The target was an ACT domain-containing protein from Hymenolepididae, and the sequence modelled may be only one domain of it: MAKYLELLIKSDTRFEIIGDVTMGLVCFRIKDSNDLTKRLHKRLENDGRIHLVTASVKMPEGEEIFFIRIAIVHIFTDEAICEYAFKVIVDVTNELTVGQ

The binder was a nanobody, numbered here sequentially along the chain shown, and its starting sequence was: QVKLQESGGGLVQPGESLTLSCAVSVRGFSNYNMGWYRQAPGKQREMVASILKAGVEIYLDSVKGRFTVSRDNTKNTVKLQMNSLKPEDTAIYYCNAALLYGDNIYDYWGQGTQVTVSS

The predicted pose of the binder on its target:
């Protein structure tokens, strides 16, 4: 299921995958933006339909990369659940990028 | 070999409607995630609407309520109904088919069809 979620996230050009996708973990952010990614996560928490955790890594050049982690750890995770989670991420991201 | 052919683009006035169609030559069409993307001059390509294999529909916020994506798994077609067109919808529209096979992600693109909305 992690590879399917990677496929979904890659389909929206606003996102980028951080690191390698493992069987149970997909990490992503809004391209080149720690700020928008932090705002996305805060809005996802306020939205409440899905809850994701975050992390940061520091690059050798000193740049911090902030990203969102999707851990697929439950036995009932399937393609429809992945599609629903992706739809929520897209809908909330749209709210960030639509002018007020 | 996966082949996608878009049709239905053209020049229209603001407020008019167009229907884009994508004919997909592939076995197992129902296993593909289908999407419409657009690219205006000087802009990055963006996802406009997708209809995923489990049935979830995803829309760019600026087209919600105006555009409707649909698929027919028996005819191997995807359609984008575009209503209330605006000049900012002007772009080349691309059909995309994406597949996870084994551990590999594959995606395929049509050549694109121009949609121009002028006043």

The structures described below were computed, as were the binding outcomes, and however plausible they look, none has been measured.

The first variant joined two edits, I58E + I105R. I58, in CDR2, packed against the target's F86, K87 and V90, while I105, in CDR3, packed against E6 and L7. Both edits replaced a greasy side chain with a charged one. The pair was predicted to bind much more weakly than the starting design, which therefore remained the working design. The model could not place either new side chain reliably against the target. A likely reason is that charge was poorly suited to surroundings as greasy as F86, V90 and L7, but the variant could not show which edit did the harm.

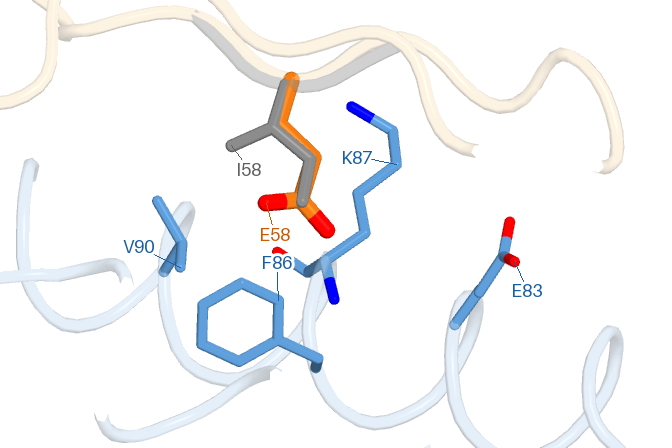
Close-up of I58E, laid onto the earlier design's pose, with the old side chain in gray, the new one in orange and the target's E83, F86, K87 and V90 in blue. Here and below, any dashes link polar atoms that lie close in one sampled model; the text goes by what most predictions agree on, which may be fewer bonds.

The next variant carried one edit in CDR2, K53R. K53 packed against the target's Y4 and formed a salt bridge with E79, which it also packed against. Arginine keeps the positive charge but carries it on a larger, flatter head. By the model, the variant was about as likely to bind as the working design, which was kept. R53 still packed against Y4 and still paired with E79. The preserved charge probably explains why so little changed.

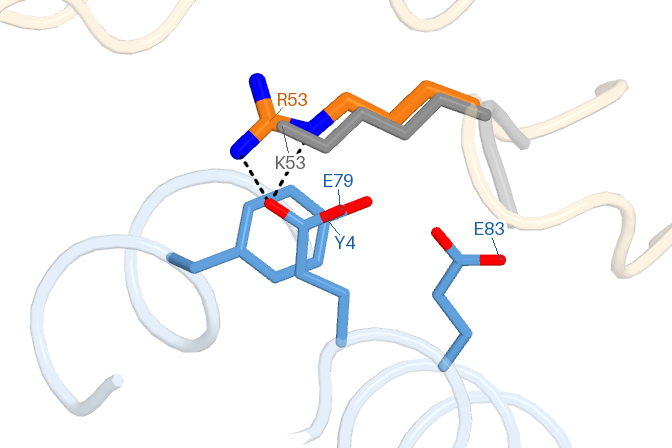
Close-up of K53R with the target's Y4, E79 and E83.

A54N came next, one position further along CDR2. A54 was a small residue in close quarters: it packed against the target's A80 and E83, and its backbone hydrogen-bonded to E83. Asparagine is both larger and more polar. The predicted effect was strongly negative, and the working design stood. No dependable placement emerged for N54, so its contacts cannot be described. The likeliest explanation is that there was little room beside A80 for anything bigger than alanine.

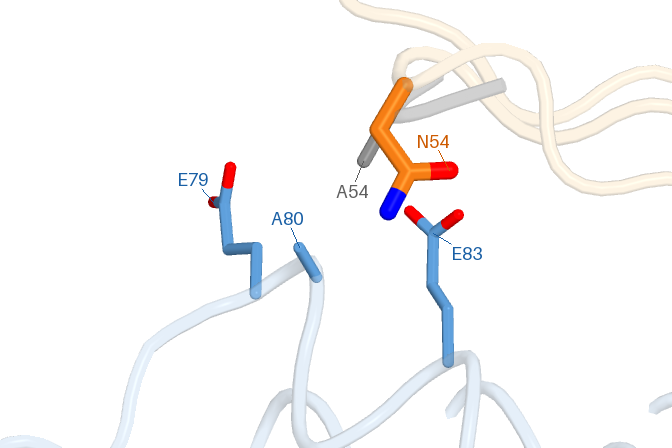
Close-up of A54N, laid onto the earlier design's pose, with the target's E79, A80 and E83.

The following variant returned to position 53 with the opposite charge, K53E. In the working design, K53 still packed against Y4 and E79 of the target and held its salt bridge with E79. This variant came out far behind in the prediction and was not carried forward. The model gave no trustworthy position for E53. Here the chemistry offers a simple inference: a glutamate facing the target's E79, with E83 nearby, would exchange an attraction for a repulsion.

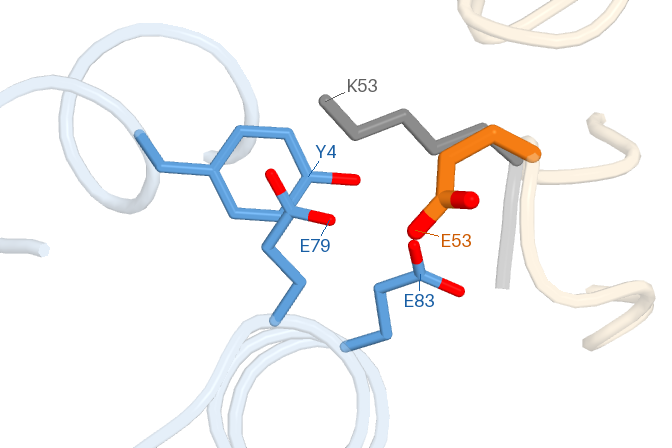
Close-up of K53E, laid onto the earlier design's pose, with the target's Y4, E79 and E83.

Two neighboring CDR2 residues were then changed together, E57Y + I58K. E57 made only slight contact with the target's K87, whereas I58 was packed among F86, K87 and V90. The variant was much less likely to bind, by the model, and the working design was retained. Neither new residue could be placed with confidence. Lysine at 58 would bring a positive charge towards the target's own K87, which may have contributed, but with E57Y present the loss cannot be assigned to either edit.

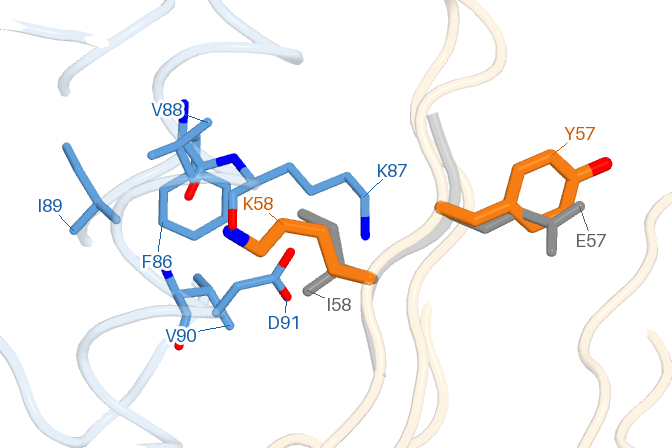
Close-up of I58K and E57Y, laid onto the earlier design's pose, with the target's F86, K87, V88, I89, V90 and D91.

In CDR3, the edit I105T was tried by itself. I105 packed against the target's E6 and L7, and threonine is smaller and more polar. The prediction showed no real difference from the working design, which was left as it was. T105 kept its packing against L7 but no longer packed against E6. The smaller side chain probably reached less of the target, and that loss seems to have mattered little.

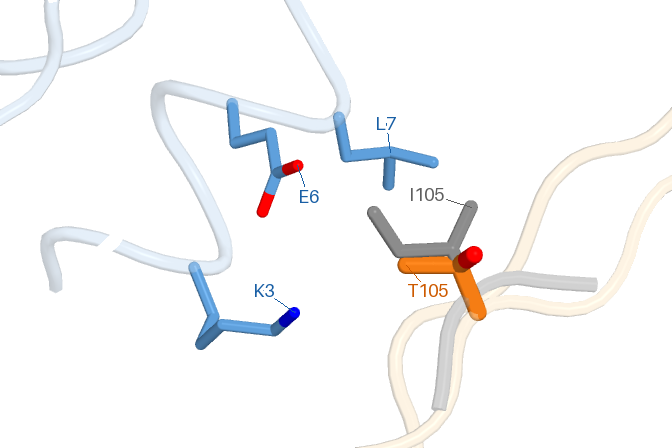
Close-up of I105T with the target's K3, E6 and L7.

V56I extended a CDR2 side chain by one carbon. V56 packed against the target's E83 and K87, and its backbone hydrogen-bonded to E83. The variant was predicted to bind about as tightly as the working design, so nothing was carried forward. I56 reproduced every one of those contacts, including the backbone hydrogen bond. Valine and isoleucine are both greasy and similar in shape, which fits an unchanged result.

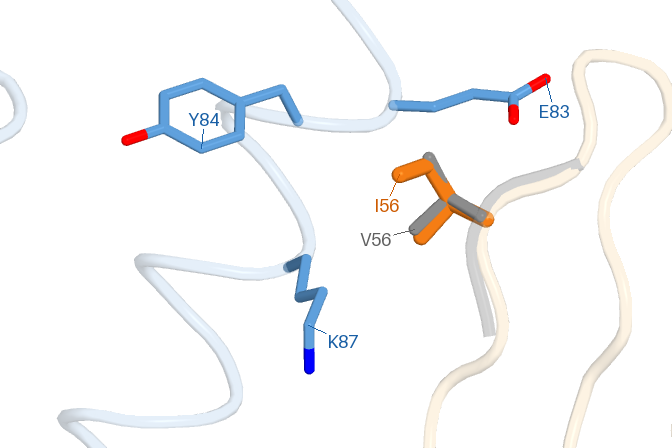
Close-up of V56I with the target's E83, Y84 and K87.

An equally modest-looking edit followed at another CDR2 position, L52I. L52 packed against the target's L8 and E83. Leucine and isoleucine have the same number of atoms and are equally greasy, differing only in where the side chain branches. Even so, the variant was predicted to bind far more weakly, and the working design was kept. The model lost its confident placement of residue 52. The contacts do not explain so large a drop. A strict demand for leucine's shape is possible, but unproven.

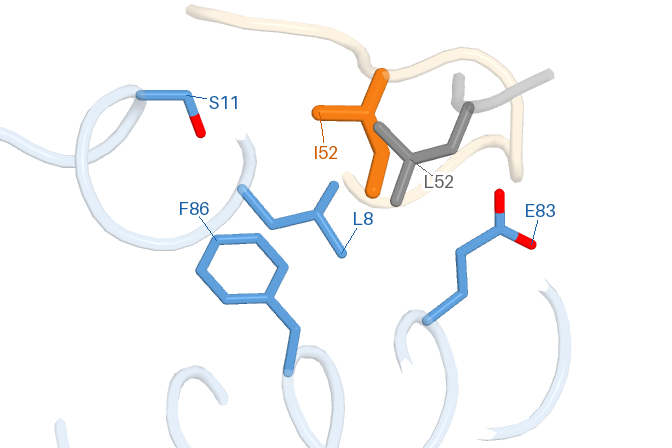
Close-up of L52I with the target's L8, S11, E83 and F86.

Position 56 was then given a long, positively charged side chain, V56R. V56 was in contact with both an acid, E83, and a base, K87, so arginine might have been drawn to one and repelled by the other. The predicted effect was strongly negative, and the edit was dropped. R56 had no reliable placement. Its likeness in charge to K87, together with its much greater size, is a reasonable suspect, since the slightly larger but uncharged isoleucine had been tolerated at this position.

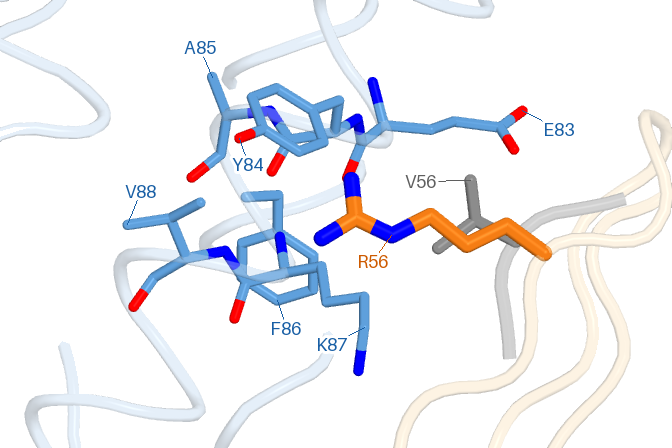
Close-up of V56R, laid onto the earlier design's pose, with the target's E83, Y84, A85, F86, K87 and V88.

L99I moved the work back to CDR3. L99 lay at the margin of the interface, only just reaching the target's L7. In the prediction the variant came out level with the working design, which stayed in place. I99 had the same marginal contact with L7. A residue that contributes so little contact probably has little to lose from a small change of shape.

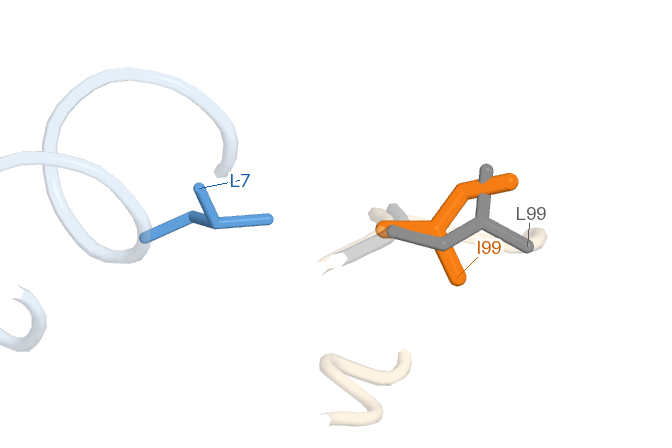
Close-up of L99I with the target's L7.

The next edit, L52H, replaced the same CDR2 leucine with a polar ring. L52 was still packed against the target's L8 and E83 in the working design. By the model, this variant was much less likely to bind, and it was not adopted. H52 could not be placed with any confidence. Histidine's polarity would suit L8 poorly, but isoleucine, which is not polar, had fared just as badly in kind, so polarity cannot be the whole account of this position.

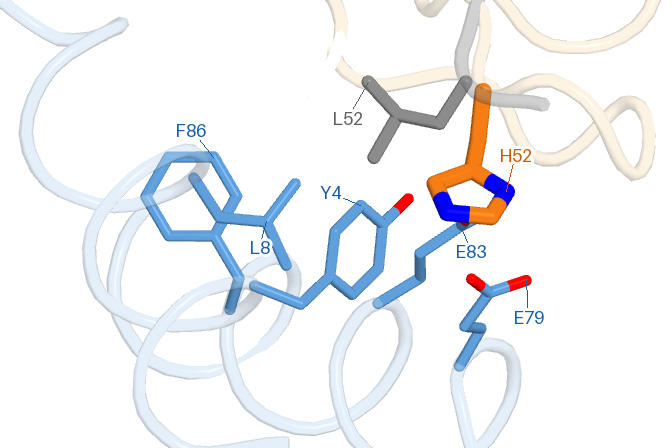
Close-up of L52H, laid onto the earlier design's pose, with the target's Y4, L8, E79, E83 and F86.

A98W put the largest natural side chain into CDR3 in place of one of the smallest. A98 packed against the target's L7 alone. The variant was predicted to bind more weakly, though the drop was not as severe as at position 52, and the working design was retained. W98 did gain contacts, packing against Y4, L7 and L8, and the binder's L100 now packed against L7. In exchange, N33 lost its packing against Y4, Y37 its packing against S11, and A54 its packing against E83. The bulk of tryptophan may have disturbed these neighbors, so that new contact in one place was paid for elsewhere.

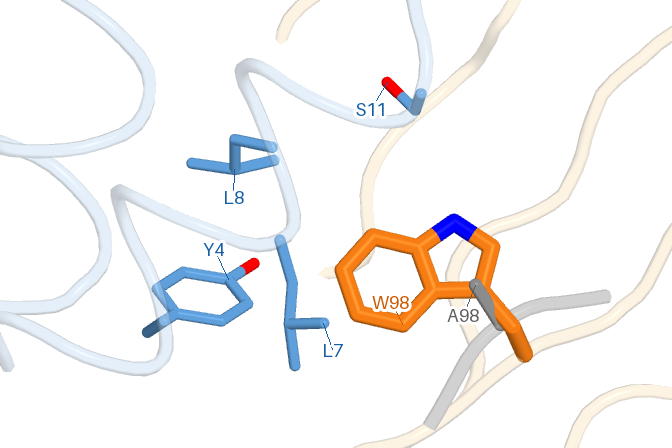
Close-up of A98W with the target's Y4, L7, L8 and S11.

I58Y tested an aromatic ring at position 58, without a second edit. I58 in the working design packed against the target's F86, K87 and V90. The variant came out far behind in the prediction, and isoleucine was kept. Y58 was not placed reliably. Tyrosine is larger than isoleucine and carries a polar group, and either property could have been at odds with this patch; the prediction does not separate them.

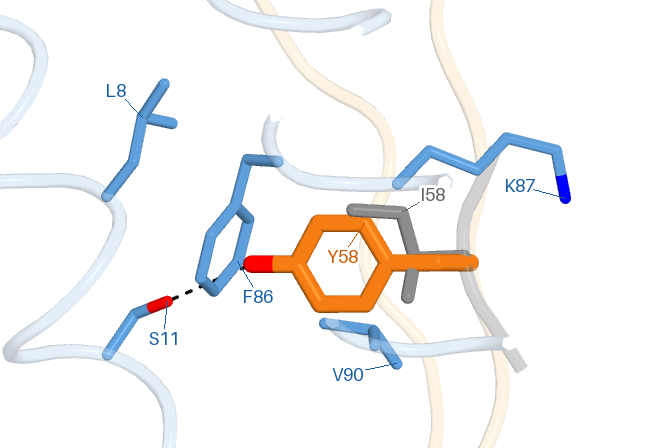
Close-up of I58Y with the target's L8, S11, F86, K87 and V90.

Two CDR3 edits were then made at once, A98R + L100F. A98 packed against the target's L7, and L100 against K3 and Y4. Together the edits added a positive charge and an aromatic ring. The pair was predicted to bind more weakly than the working design, which was left unchanged. The binder also settled in a different pose. There, R98 packed against A80 and formed a salt bridge with E83, while F100 packed against E83, Y84 and K87. The new contacts looked reasonable taken singly, so they do not explain the weaker prediction, and the shift in pose makes it unsafe to blame either edit.

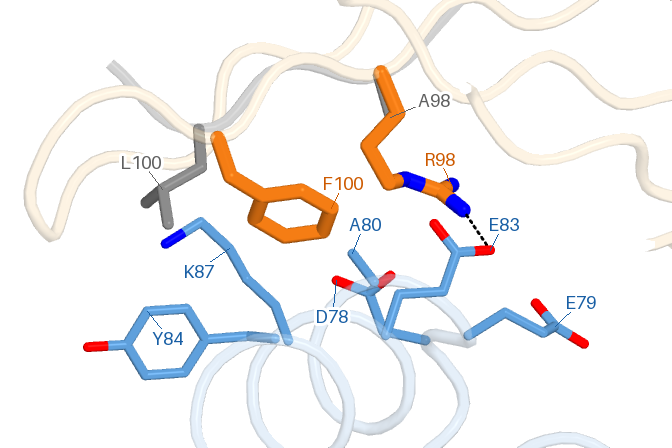
Close-up of L100F and A98R, with the old binder laid onto the new pose and the target's D78, E79, A80, E83, Y84 and K87.

L99E placed a negative charge at the margin of CDR3. L99 only grazed the target's L7. The predicted effect was close to nil, and the working design remained. E99 touched L7 as lightly as leucine had. With so little contact at this position, the change from greasy to charged probably had little to act on.

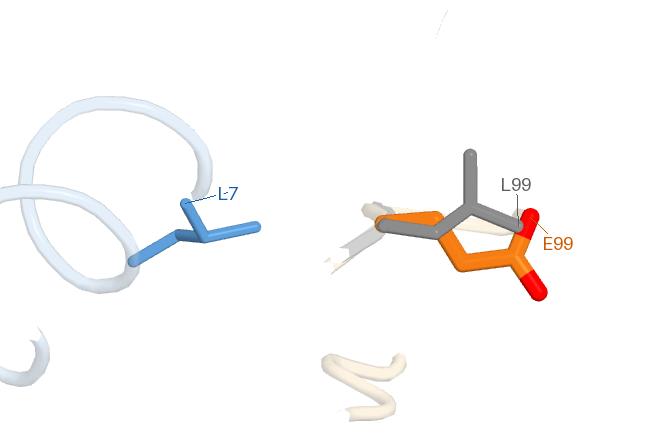
Close-up of L99E with the target's L7.

The opposite charge was tried at the same position alongside a second CDR3 edit, L99R + D103E. L99 was in slight contact with the target's L7, and D103 in slight contact with K3. By the model, the variant was neither more nor less likely to bind, and it was not carried forward. R99 and E103 kept those faint contacts. Elsewhere, N33 no longer packed against Y4, nor A98 against L7, yet the prediction barely moved. Both edits lay at the edge of the interface, which may be why they were tolerated together.

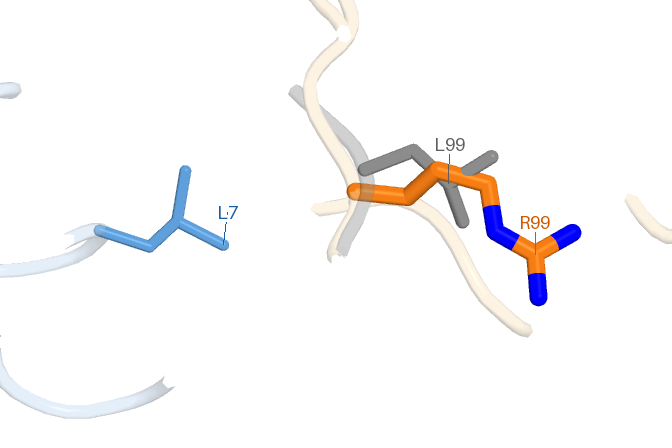
Close-up of L99R with the target's L7.

L100F was now tested alone. L100, in CDR3, packed against the target's K3 and Y4, and phenylalanine offered a larger, aromatic side chain in its place. This variant was predicted to bind more tightly, and it became the working design. F100 packed against Y4, L7 and L8, a greasier set of partners than before. In CDR2, the backbones of K53 and G55 gained hydrogen bonds to E83, and that of E57 gained one to K87. There were losses too: N33 no longer packed against Y4, and Y37 gave up its packing against S11 and its side chain's hydrogen bond to the S11 backbone. The likely gain came from the aromatic ring's fit with Y4, L7 and L8.

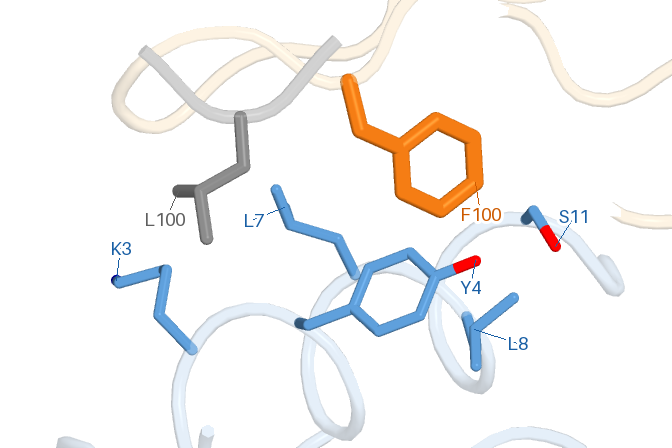
Close-up of L100F with the target's K3, Y4, L7, L8 and S11.

On this new background, two edits were combined, K53R + A98R. K53 packed against the target's Y4 and E79, formed a salt bridge with E79 and hydrogen-bonded to E83 through its backbone. A98 no longer had any steady contact with the target. The variant came out ahead in the prediction and replaced the working design. R53 kept the packing against Y4, the salt bridge and the backbone hydrogen bond. R98 packed against S11, F100 added S11 to its partners, and I105 packed against K10. The longer side chain at 98 probably helped by reaching a part of the target that alanine could not. The gain belongs to the pair, however. The earlier A98R + L100F variant differed from this one only in having K53, and it had been predicted to bind more weakly than the starting design, so R98 appeared to depend on R53 for its benefit.

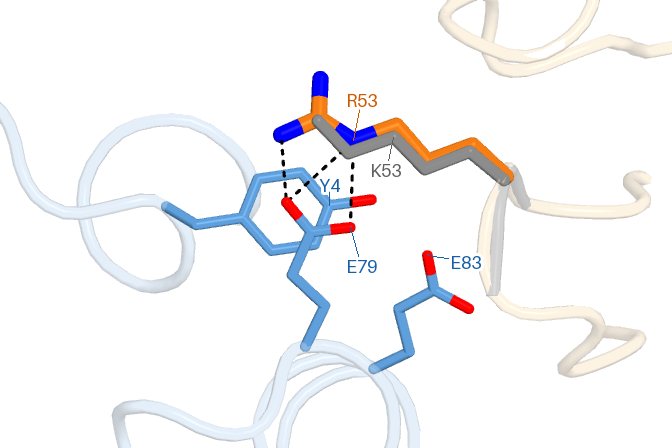
Close-up of K53R with the target's Y4, E79 and E83.

The last variant joined E57D in CDR2 to G102Y in CDR3. E57 hydrogen-bonded to the target's K87 through its backbone, and G102 made slight contact with L7. The prediction put the variant level with the working design, which was kept. D57 retained the backbone hydrogen bond and added a salt bridge with K87, while Y102 only brushed K3 and L7. An extra salt bridge at an exposed edge may be worth little, though an opposing effect from G102Y cannot be excluded.

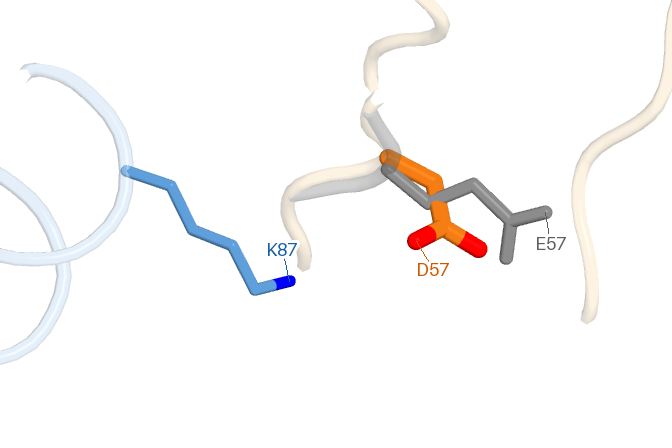
Close-up of E57D with the target's K87.

The best design overall was therefore the one carrying K53R, A98R and L100F, predicted to bind far more tightly than the starting design, through an interface modelled with moderate confidence: QVKLQESGGGLVQPGESLTLSCAVSVRGFSNYNMGWYRQAPGKQREMVASILRAGVEIYLDSVKGRFTVSRDNTKNTVKLQMNSLKPEDTAIYYCNARLFYGDNIYDYWGQGTQVTVSS

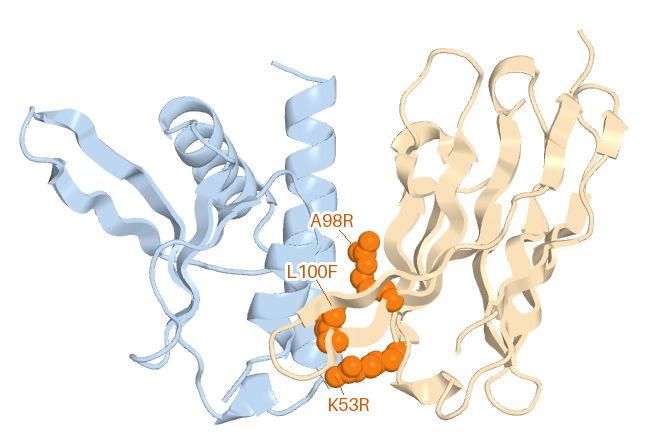
The whole final complex, with the target in pale blue, the binder in pale orange and the side chains that differ from the start as orange spheres.

Taken together, the predictions favored a binder that met this target's helices with a closely fitted CDR2 and an aromatic anchor in CDR3. In CDR2, position 52 favored leucine, and neither isoleucine nor histidine could stand in for it. Position 53 called for a positive charge facing E79: lysine and arginine were equivalent in the starting design, while glutamate was heavily penalized. Position 54 favored alanine over the larger asparagine. Position 56 accepted valine or isoleucine, but not arginine, close to K87. Position 58 favored isoleucine against F86, K87 and V90; tyrosine failed there alone, and glutamate and lysine failed in pairs that leave their own share of the blame uncertain.

In CDR3, position 100 favored phenylalanine, which packed against Y4, L7, L8 and S11 in the final model. Position 98 was more dependent on its surroundings. Tryptophan was unfavorable there, and arginine was favorable only when R53 and F100 were both present. Position 105 tolerated threonine in place of isoleucine, while arginine was seen only in a failed pair. Position 99, at the margin, accepted isoleucine and glutamate, and arginine when paired with D103E, so it offered little to gain or lose.

What the predictions advised against was negative charge opposite E79, positive charge at position 56 beside K87, and added bulk where CDR2 lies close to the target. They also cautioned against judging an edit by its new contacts alone: W98 gained several and was still predicted to bind more weakly, and the same R98 and F100 went from unfavorable to favorable once R53 joined them.